How does a nanobody grip a surface where exposed hydrophobic side chains lie among acidic and polar ones? The target, an acetyltransferase from Trypanosomatidae, offers such a site on its helices and nearby loops. A binder has to cover the greasy patches while finding partners for any polar groups it buries. Every structure and outcome here is a computed prediction, untested by experiment.

The target sequence: MSGTLDLYELLEGMQPELDEGASYIFLTVPHDLAKRNTASIGEIVANHAIATFNEEEGLTVVVKSTFLQEHVLLAQEGGKLLGEDLKSFWKAFAEKEELPLMGHITMRIHSSLSAVGFTAAFSRALTETGISCNVFAGYYHDHLFVPAAAQSKAMTVLTALTKKSNKAQ

The starting nanobody: QVQLVESGGGLVQPGGSLRLSCAASRSTFSDSAFGWYRQAPGKERESVASHFIESPDYYADSVKGRFTISRDNAKNTVYLQMNSLKPEDTAVYYCTTVSPTRIKLSWGQGTQVTVSS

Modelled complex:
């Protein structure tokens, strides 16, 4: 099924759901590094990444912060699960002062890829409260990544948007 | 940034026990993983034990069965119980952590453990 196209149905039924048990980090893996570590990257993509995106500059990879902490930064003896170059990359990446820690919100309504206005509506609502919004349009659902520090406020905003759409009839 | 203070080191005879403590600041403690590392003179720093959030605890083969890592979230403290100590366990022991808000290792200043007859 292609999903719902009607904007008012989408807003009314969007059912935002916060993943309260996890936080996520956006990373980039240079393509030459990914090609030199195909087994390790393949395992990460298949088992640990919630999202990936091929960009000209590299492979965007979105993983739980606990994965990075446990399997990369506090690396166990040997570290052979990850290639030596990839292990060094993760360690150097983790020495940065600050990385954005993101909360994950799923819009549970099945939206059509052809729908008009849905992303604009919820993104505008978040923008009006100063919350950045990063959207992955999945096959079935839209997925939002917002700053973890603002994830509860984001849920309040999105819930209020649902109520406003009901009155726009 | 988390600040870490190790304590509980000292001089002990072979076969003895020590309990190391690592007190963390008031940052978000319960969703952080912790590790104990050690460095003997002239050697590289090595992992000893790690306490994970979602995975089973890790122990280096050289300490497995003798050392136990644990945490007390109410006190924001991680412990390393060291039993059946050997001269080879002589080192400075360091606590480290990674918080979910910063992806950077935080290290304490270390506590000396000396095992000698």

Residues are numbered sequentially along each chain, without an antibody numbering scheme. At the start, the binder's CDR1 hydrogen-bonds to the target's Gln69, CDR2 to its Thr66 and Glu70, and CDR3 covers hydrophobic target residues including Leu73 and Leu99. Each candidate edits the best nanobody so far, called the parent sequence, and is compared with it.

Is tryptophan in place of Ala33, in CDR1, a predicted improvement or a regression?

A regression. Ala33 hydrogen-bonds through its backbone to the target's Gln69, whereas the candidate has no reliable placement. A large indole ring probably does not fit so close to the target helix. The parent sequence stays.

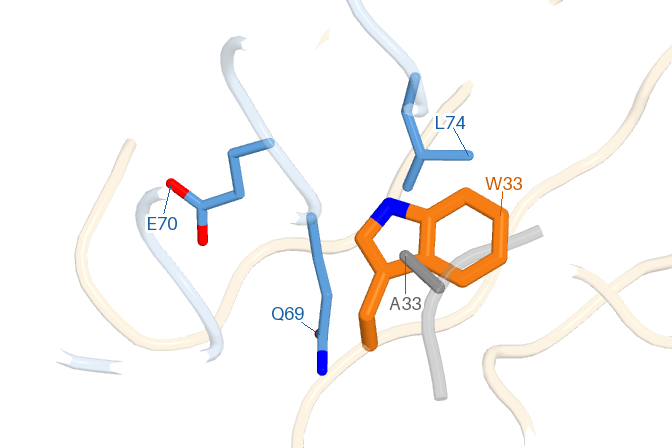
Tryptophan in place of Ala33 near the target's Gln69, Glu70 and Leu74, with the old side chain gray, the new one orange and target residues blue. These views use one predicted model apiece and draw its polar contacts as dashes; the text goes by what most predictions agree on, which may be fewer bonds.

Does predicted binding survive leucine in place of Ser32, in CDR1?

Yes, and it improves. Both residues only graze the target's Gln69, but in CDR3, Ile103 gains contact with the target's Leu101, and Leu105 with its Leu74. The benefit may be indirect, through how the loops settle. This candidate becomes the parent sequence.

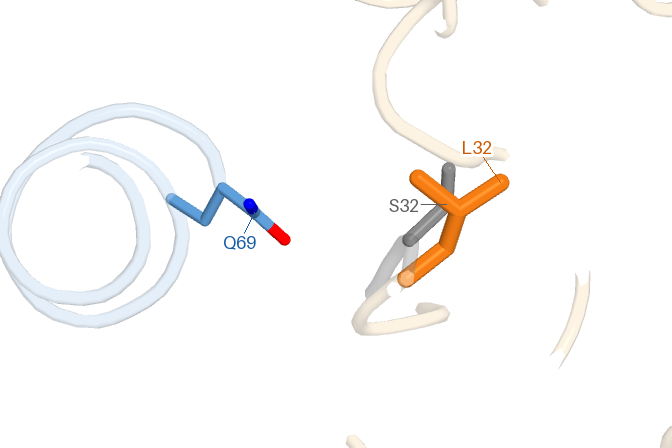
Leucine in place of Ser32, beside the target's Gln69.

Which way does predicted binding move with tyrosine in place of Ser55 in CDR2, asparagine in place of Val98 and tyrosine in place of Arg102, both in CDR3?

Sharply downward. Ser55 hydrogen-bonds to the target's Glu70, Val98 rests against its Gln69 and Leu73, and Arg102 just brushes its Glu98. The candidate has no dependable binding geometry and is dropped. Losing a compact hydrogen-bond donor or making a hydrophobic contact polar could each be responsible.

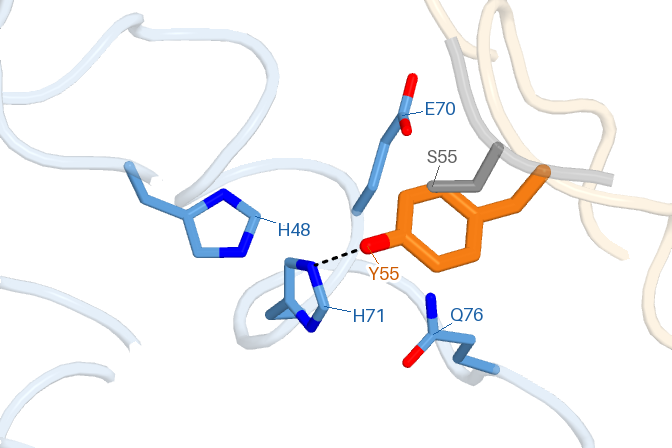
Tyrosine in place of Ser55, with the target's His48, Glu70, His71 and Gln76.

Is predicted binding enhanced by histidine in place of Ala33 and methionine in place of Gly35, in CDR1, with serine in place of Glu54, in CDR2?

No, it is greatly diminished, and the candidate's position is uncertain. Serine cannot replace Glu54's salt bridge to the target's Lys64. The other edits add bulk where Ala33 meets the target's Gln69 and Gly35 skims its Leu74. Any of them may contribute, and none is kept.

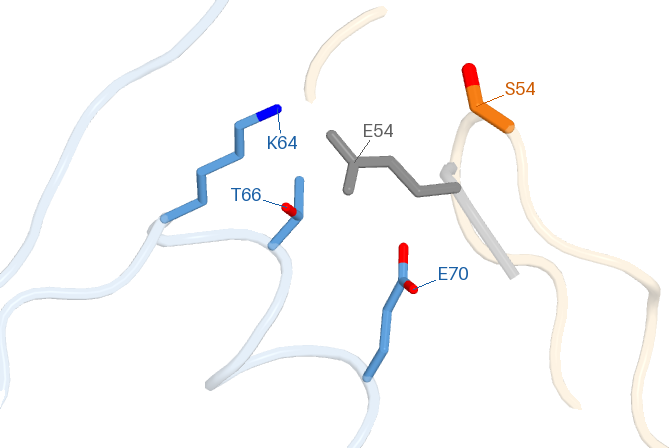
Serine in place of Glu54, laid onto the parent's pose near the target's Lys64, Thr66 and Glu70.

Does proline in place of Leu105, in CDR3, count as a predicted gain or a setback?

A setback. Leu105 covers the target's Leu73 and Leu74, and with proline no trustworthy complex emerges. The shorter ring may leave that patch uncovered, or restrict the backbone awkwardly in this parent sequence, which is retained.

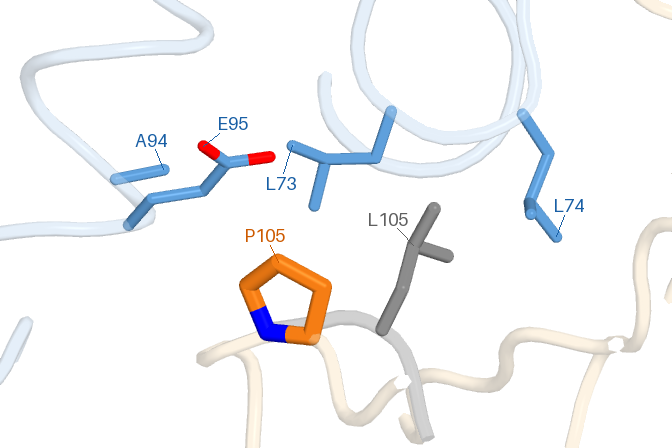
Proline in place of Leu105, with the target's Leu73, Leu74, Ala94 and Glu95.

Does predicted binding hold up with valine in place of Ala33 in CDR1, leucine in place of Phe52 in CDR2 and proline in place of Leu105 in CDR3?

Yes, and it strengthens as the nanobody shifts. Val33 lies against the target's Gln69, Glu70 and Leu73. Leu52 keeps phenylalanine's contact with the target's Glu70 but not Leu74, and Pro105 settles against its Val72, Gln76 and Ala94. The binder's framework joins in, Tyr37 meeting the target's Gln76 and Ser47 bonding backbone to backbone with its Gly78, while Tyr58 and Ile103 each lose a contact.

Proline alone was unfavorable, so its value appears to depend on its companions, perhaps because Val33 takes over the target's Leu73. All three edits enter the parent sequence.

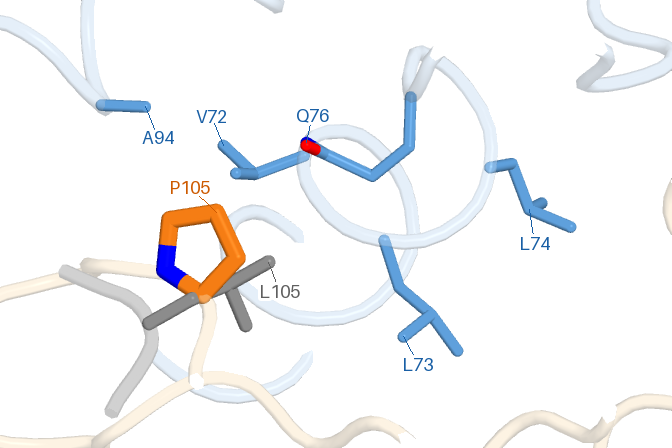
Proline in place of Leu105, with the target's Val72, Leu73, Leu74, Gln76 and Ala94.

In which direction does arginine in place of Ser99, in CDR3, send predicted binding?

Steeply down. Serine has only a glancing contact with the target's Gln69, yet the candidate cannot be placed with confidence. The contacts do not explain this, and the edit is discarded.

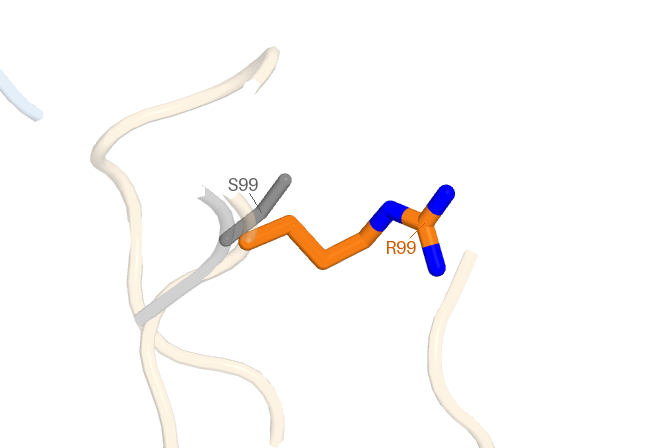
Arginine in place of Ser99, laid onto the parent's pose, with no target residue close enough to draw.

Do valine in place of Ile53 and lysine in place of Ser55, in CDR2, with aspartate in place of Ile103, in CDR3, enhance predicted binding?

No, it falls heavily, with no settled arrangement. Ile53 touches the target's Thr66, and both CDR2 residues hydrogen-bond to its Glu70. Ile103 nestles among the target's Leu68, Val72, Phe93 and Leu99, where burying a carboxylate would be costly. That is a plausible cause, though not an isolated one. The parent sequence stands.

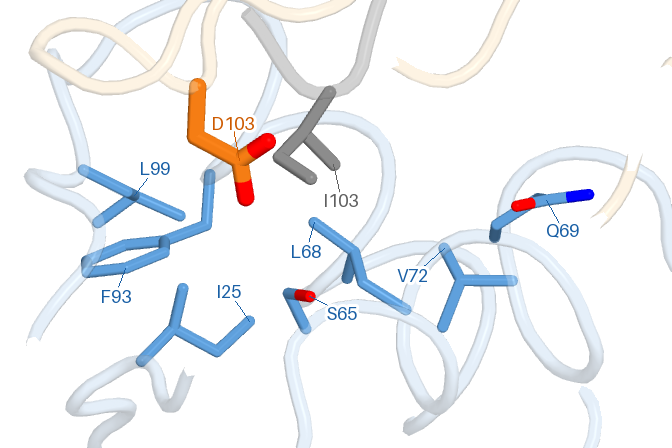
Aspartate in place of Ile103, with target residues including Leu68, Val72, Phe93 and Leu99.

Are glutamate in place of Ser99, serine in place of Thr101 and proline in place of Ile103, all in CDR3, a predicted improvement or a regression?

An improvement. Glu99, like serine, hardly meets the target's Gln69. Where Thr101 made only faint contact, Ser101 bonds backbone to backbone with the target's Leu99 and leans on its Leu101. Pro103 still covers the target's Phe93 and Leu99, though no longer Leu68 or Val72. Proline may brace the loop for the new hydrogen bond, but credit belongs to the group, which is carried forward.

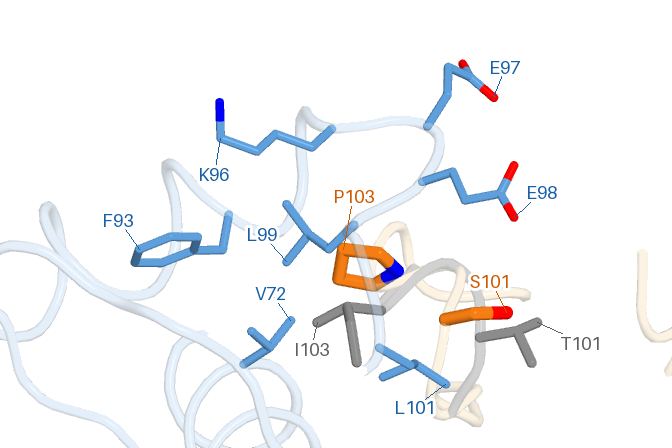
Proline in place of Ile103 and serine in place of Thr101, with target residues including Phe93, Leu99 and Leu101.

Does predicted binding come through arginine in place of Glu99, in CDR3, intact?

No, it weakens greatly, and the edit is rejected. Glutamate's slight contact with the target's Gln69 gives way to an unresolved complex. Arginine has now fared badly against both serine and glutamate, so its size or positive charge may disturb the loop, although the contacts show no cause.

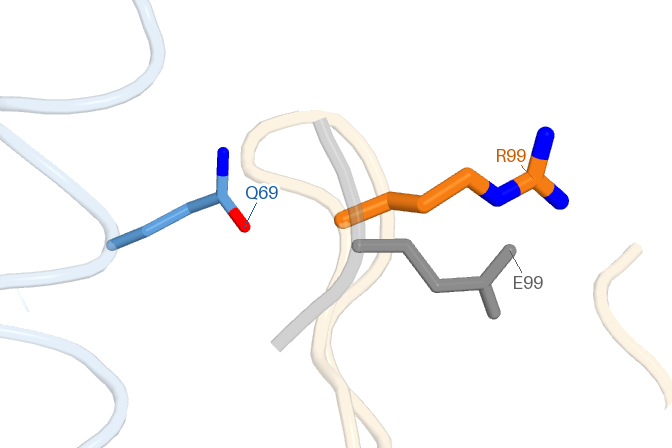
Arginine in place of Glu99, near the target's Gln69.

Where does predicted binding go with leucine in place of Ile53 and aspartate in place of Glu54, in CDR2, plus arginine in place of Lys104, in CDR3?

Far downward. Leu53 and Asp54 keep their hydrogen bonds, but Asp54 sits close to the like charge of the target's Glu70. Arg104 loses lysine's contact with the target's Ala94 and only brushes its Glu95. The nanobody shifts, gaining hydrogen bonds to the target's Gln76 but losing those to the backbone of its Leu73 and Gly78. Repulsion and the altered fit may both matter. The edits are dropped.

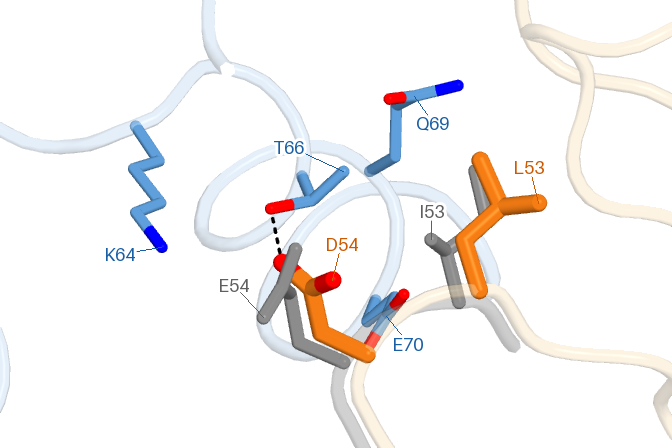
Aspartate in place of Glu54 and leucine in place of Ile53, with the target's Lys64, Thr66, Gln69 and Glu70.

Is predicted binding enhanced by lysine in place of Arg102, in CDR3?

No, it is essentially unaltered. Arginine skims the target's Glu97 and Glu98, while lysine lies more closely against Glu98. Either positive side chain seems to suit this acidic edge. The parent sequence keeps arginine.

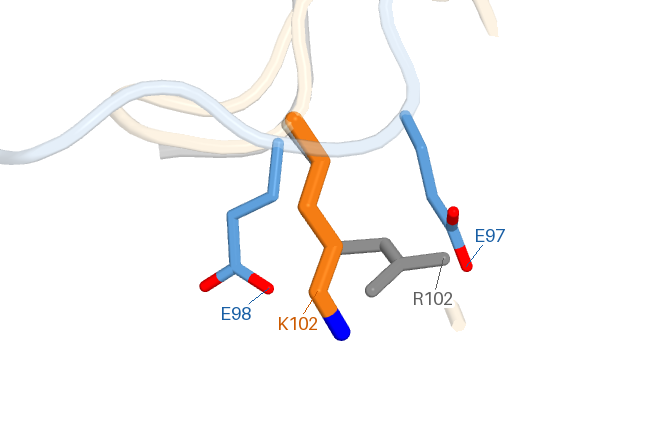
Lysine in place of Arg102, beside the target's Glu97 and Glu98.

Is a candidate with lysine in place of Val33 in CDR1, and tyrosines in place of Pro100 and Ser101 in CDR3, predicted to be better or worse?

Much worse, with no credible docking, so it is set aside. Lysine puts a charge where Val33 covers the target's Leu73. The tyrosines may crowd the stretch where Pro100 meets the target's Gln69 and Leu101, and Ser101 bonds to its Leu99.

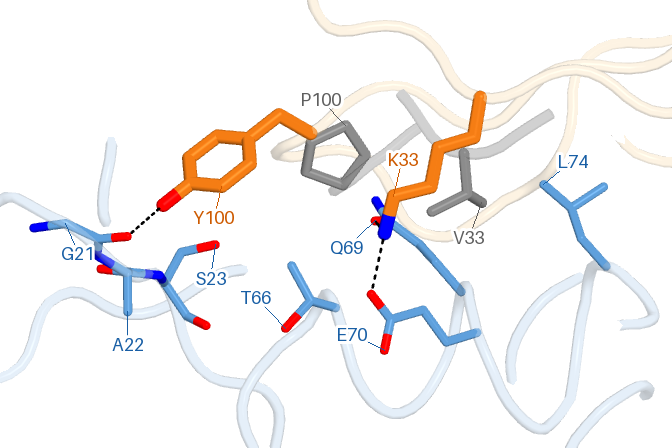
Tyrosine in place of Pro100 and lysine in place of Val33, with target residues including Thr66, Gln69, Glu70 and Leu74.

Does predicted binding withstand aspartate in place of Val33 in CDR1, with proline in place of Ser101 and lysine in place of Arg102 in CDR3?

No, it weakens severely, leaving the placement in doubt. Lys102 was neutral alone, so suspicion falls on the others. Aspartate brings negative charge to a position touching the target's Glu70 and Leu73, and proline lacks the amide hydrogen that Ser101 may use to bond with the target's Leu99. Nothing is kept.

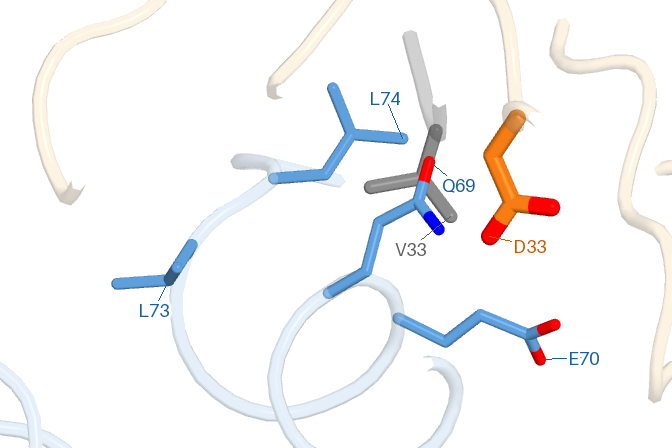
Aspartate in place of Val33, with the target's Gln69, Glu70, Leu73 and Leu74.

How does predicted binding change with tyrosine in place of Asp31, proline in place of Leu32 and glutamate in place of Val33, all in CDR1?

It drops steeply, and no clear binding mode remains. Asp31 hydrogen-bonds through its backbone to the target's Gln69, which Leu32 grazes. Proline could distort that stretch, while glutamate could repel the target's Glu70. The parent sequence is unchanged.

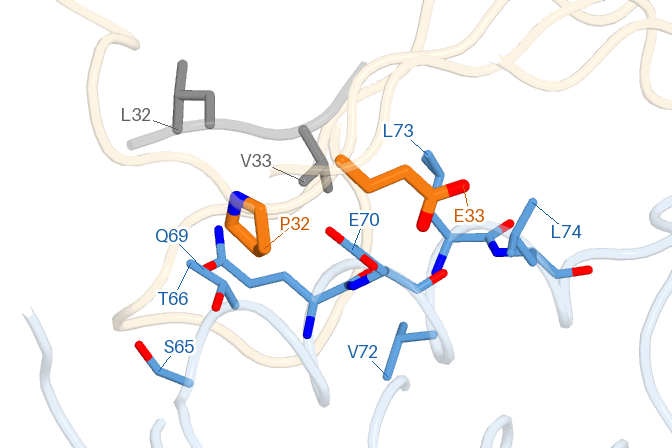
Glutamate in place of Val33 and proline in place of Leu32, laid onto the parent's pose near target residues including Gln69, Glu70 and Leu73.

Do valine in place of Leu32 and threonine in place of Val33, in CDR1, with histidine in place of Tyr58, in CDR2, enhance predicted binding?

No, they diminish it. Position 32 stays marginal, Thr33 loses the target's Leu73, and His58 keeps the target's Lys80 but loses its Leu74. The binder's Val98 gives up a hydrogen bond to the target's Gln69, and its Glu44 nears the target's like-charged Glu77. New contacts from the binder's Leu52 and Lys104 apparently do not compensate, and the candidate is dropped.

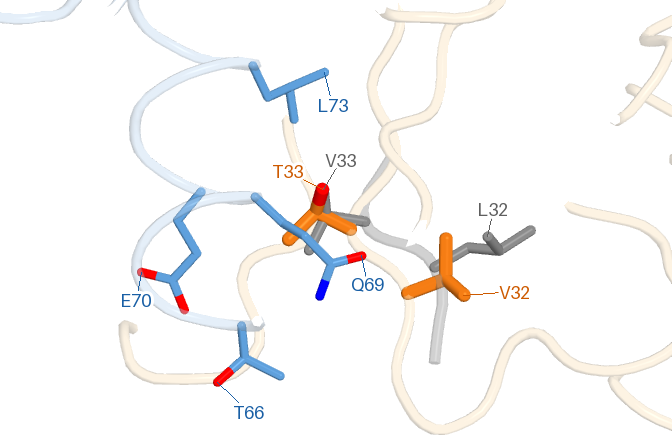
Threonine in place of Val33 and valine in place of Leu32, with the target's Thr66, Gln69, Glu70 and Leu73.

Is tryptophan in place of Gly35, in CDR1, a predicted improvement or a regression?

A large regression, with no convincing fit. Gly35 lies just within reach of the target's Leu73, and there is probably little room for a bulky side chain, consistent with the earlier methionine candidate. Glycine stays.

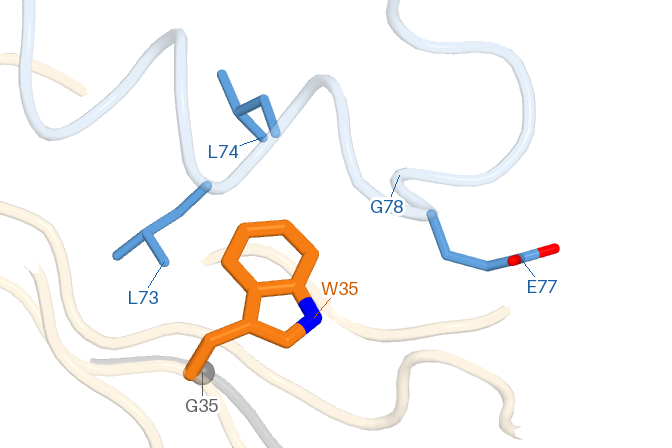
Tryptophan in place of Gly35, with the target's Leu73, Leu74, Glu77 and Gly78.

The best design overall carries Leu32, Val33, Leu52, Glu99, Ser101, Pro103 and Pro105. It is predicted to bind far better than the starting nanobody, with moderate confidence in the interface.

Its sequence: QVQLVESGGGLVQPGGSLRLSCAASRSTFSDLVFGWYRQAPGKERESVASHLIESPDYYADSVKGRFTISRDNAKNTVYLQMNSLKPEDTAVYYCTTVEPSRPKPSWGQGTQVTVSS

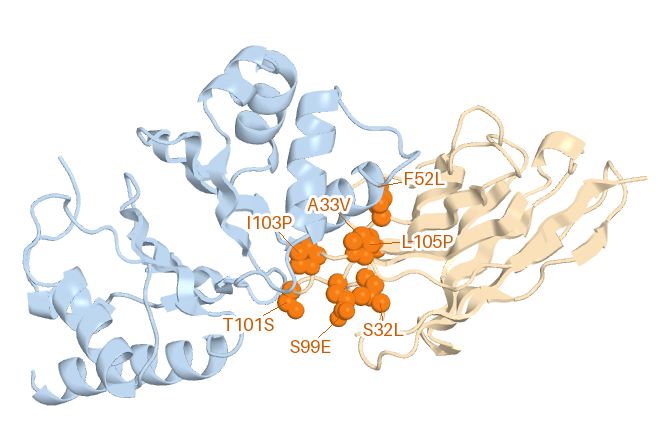
The final complex, with the target pale blue, the binder pale orange and side chains that differ from the start as orange spheres.

What, then, does this target want from a binder?

The predictions favor compact nonpolar side chains along the target helix: the binder's Val33 and Val98 over the target's Gln69 and Leu73, and, given Val33 and Leu52, Pro105 against its Val72 and Ala94. They favor the binder's Ile53, Glu54 and Ser55 for hydrogen bonding around the target's Thr66 and Glu70. In CDR3, they favor a nonpolar residue at 103 against the target's Phe93 and Leu99, and a small one at 101 whose backbone can pair with that Leu99. The binder's Tyr37, Ser47 and Tyr58 extend the interface, and its position 102 accepts arginine or lysine.

The predictions disfavor tryptophan at binder positions 33 and 35, and arginine at 99. Charge at 33, aspartate at 54 or 103, and large residues at 55 also look unfavorable, though these appear only alongside other edits. As Pro105 shows, an edit that lowers predicted binding alone can still belong to a favorable combination.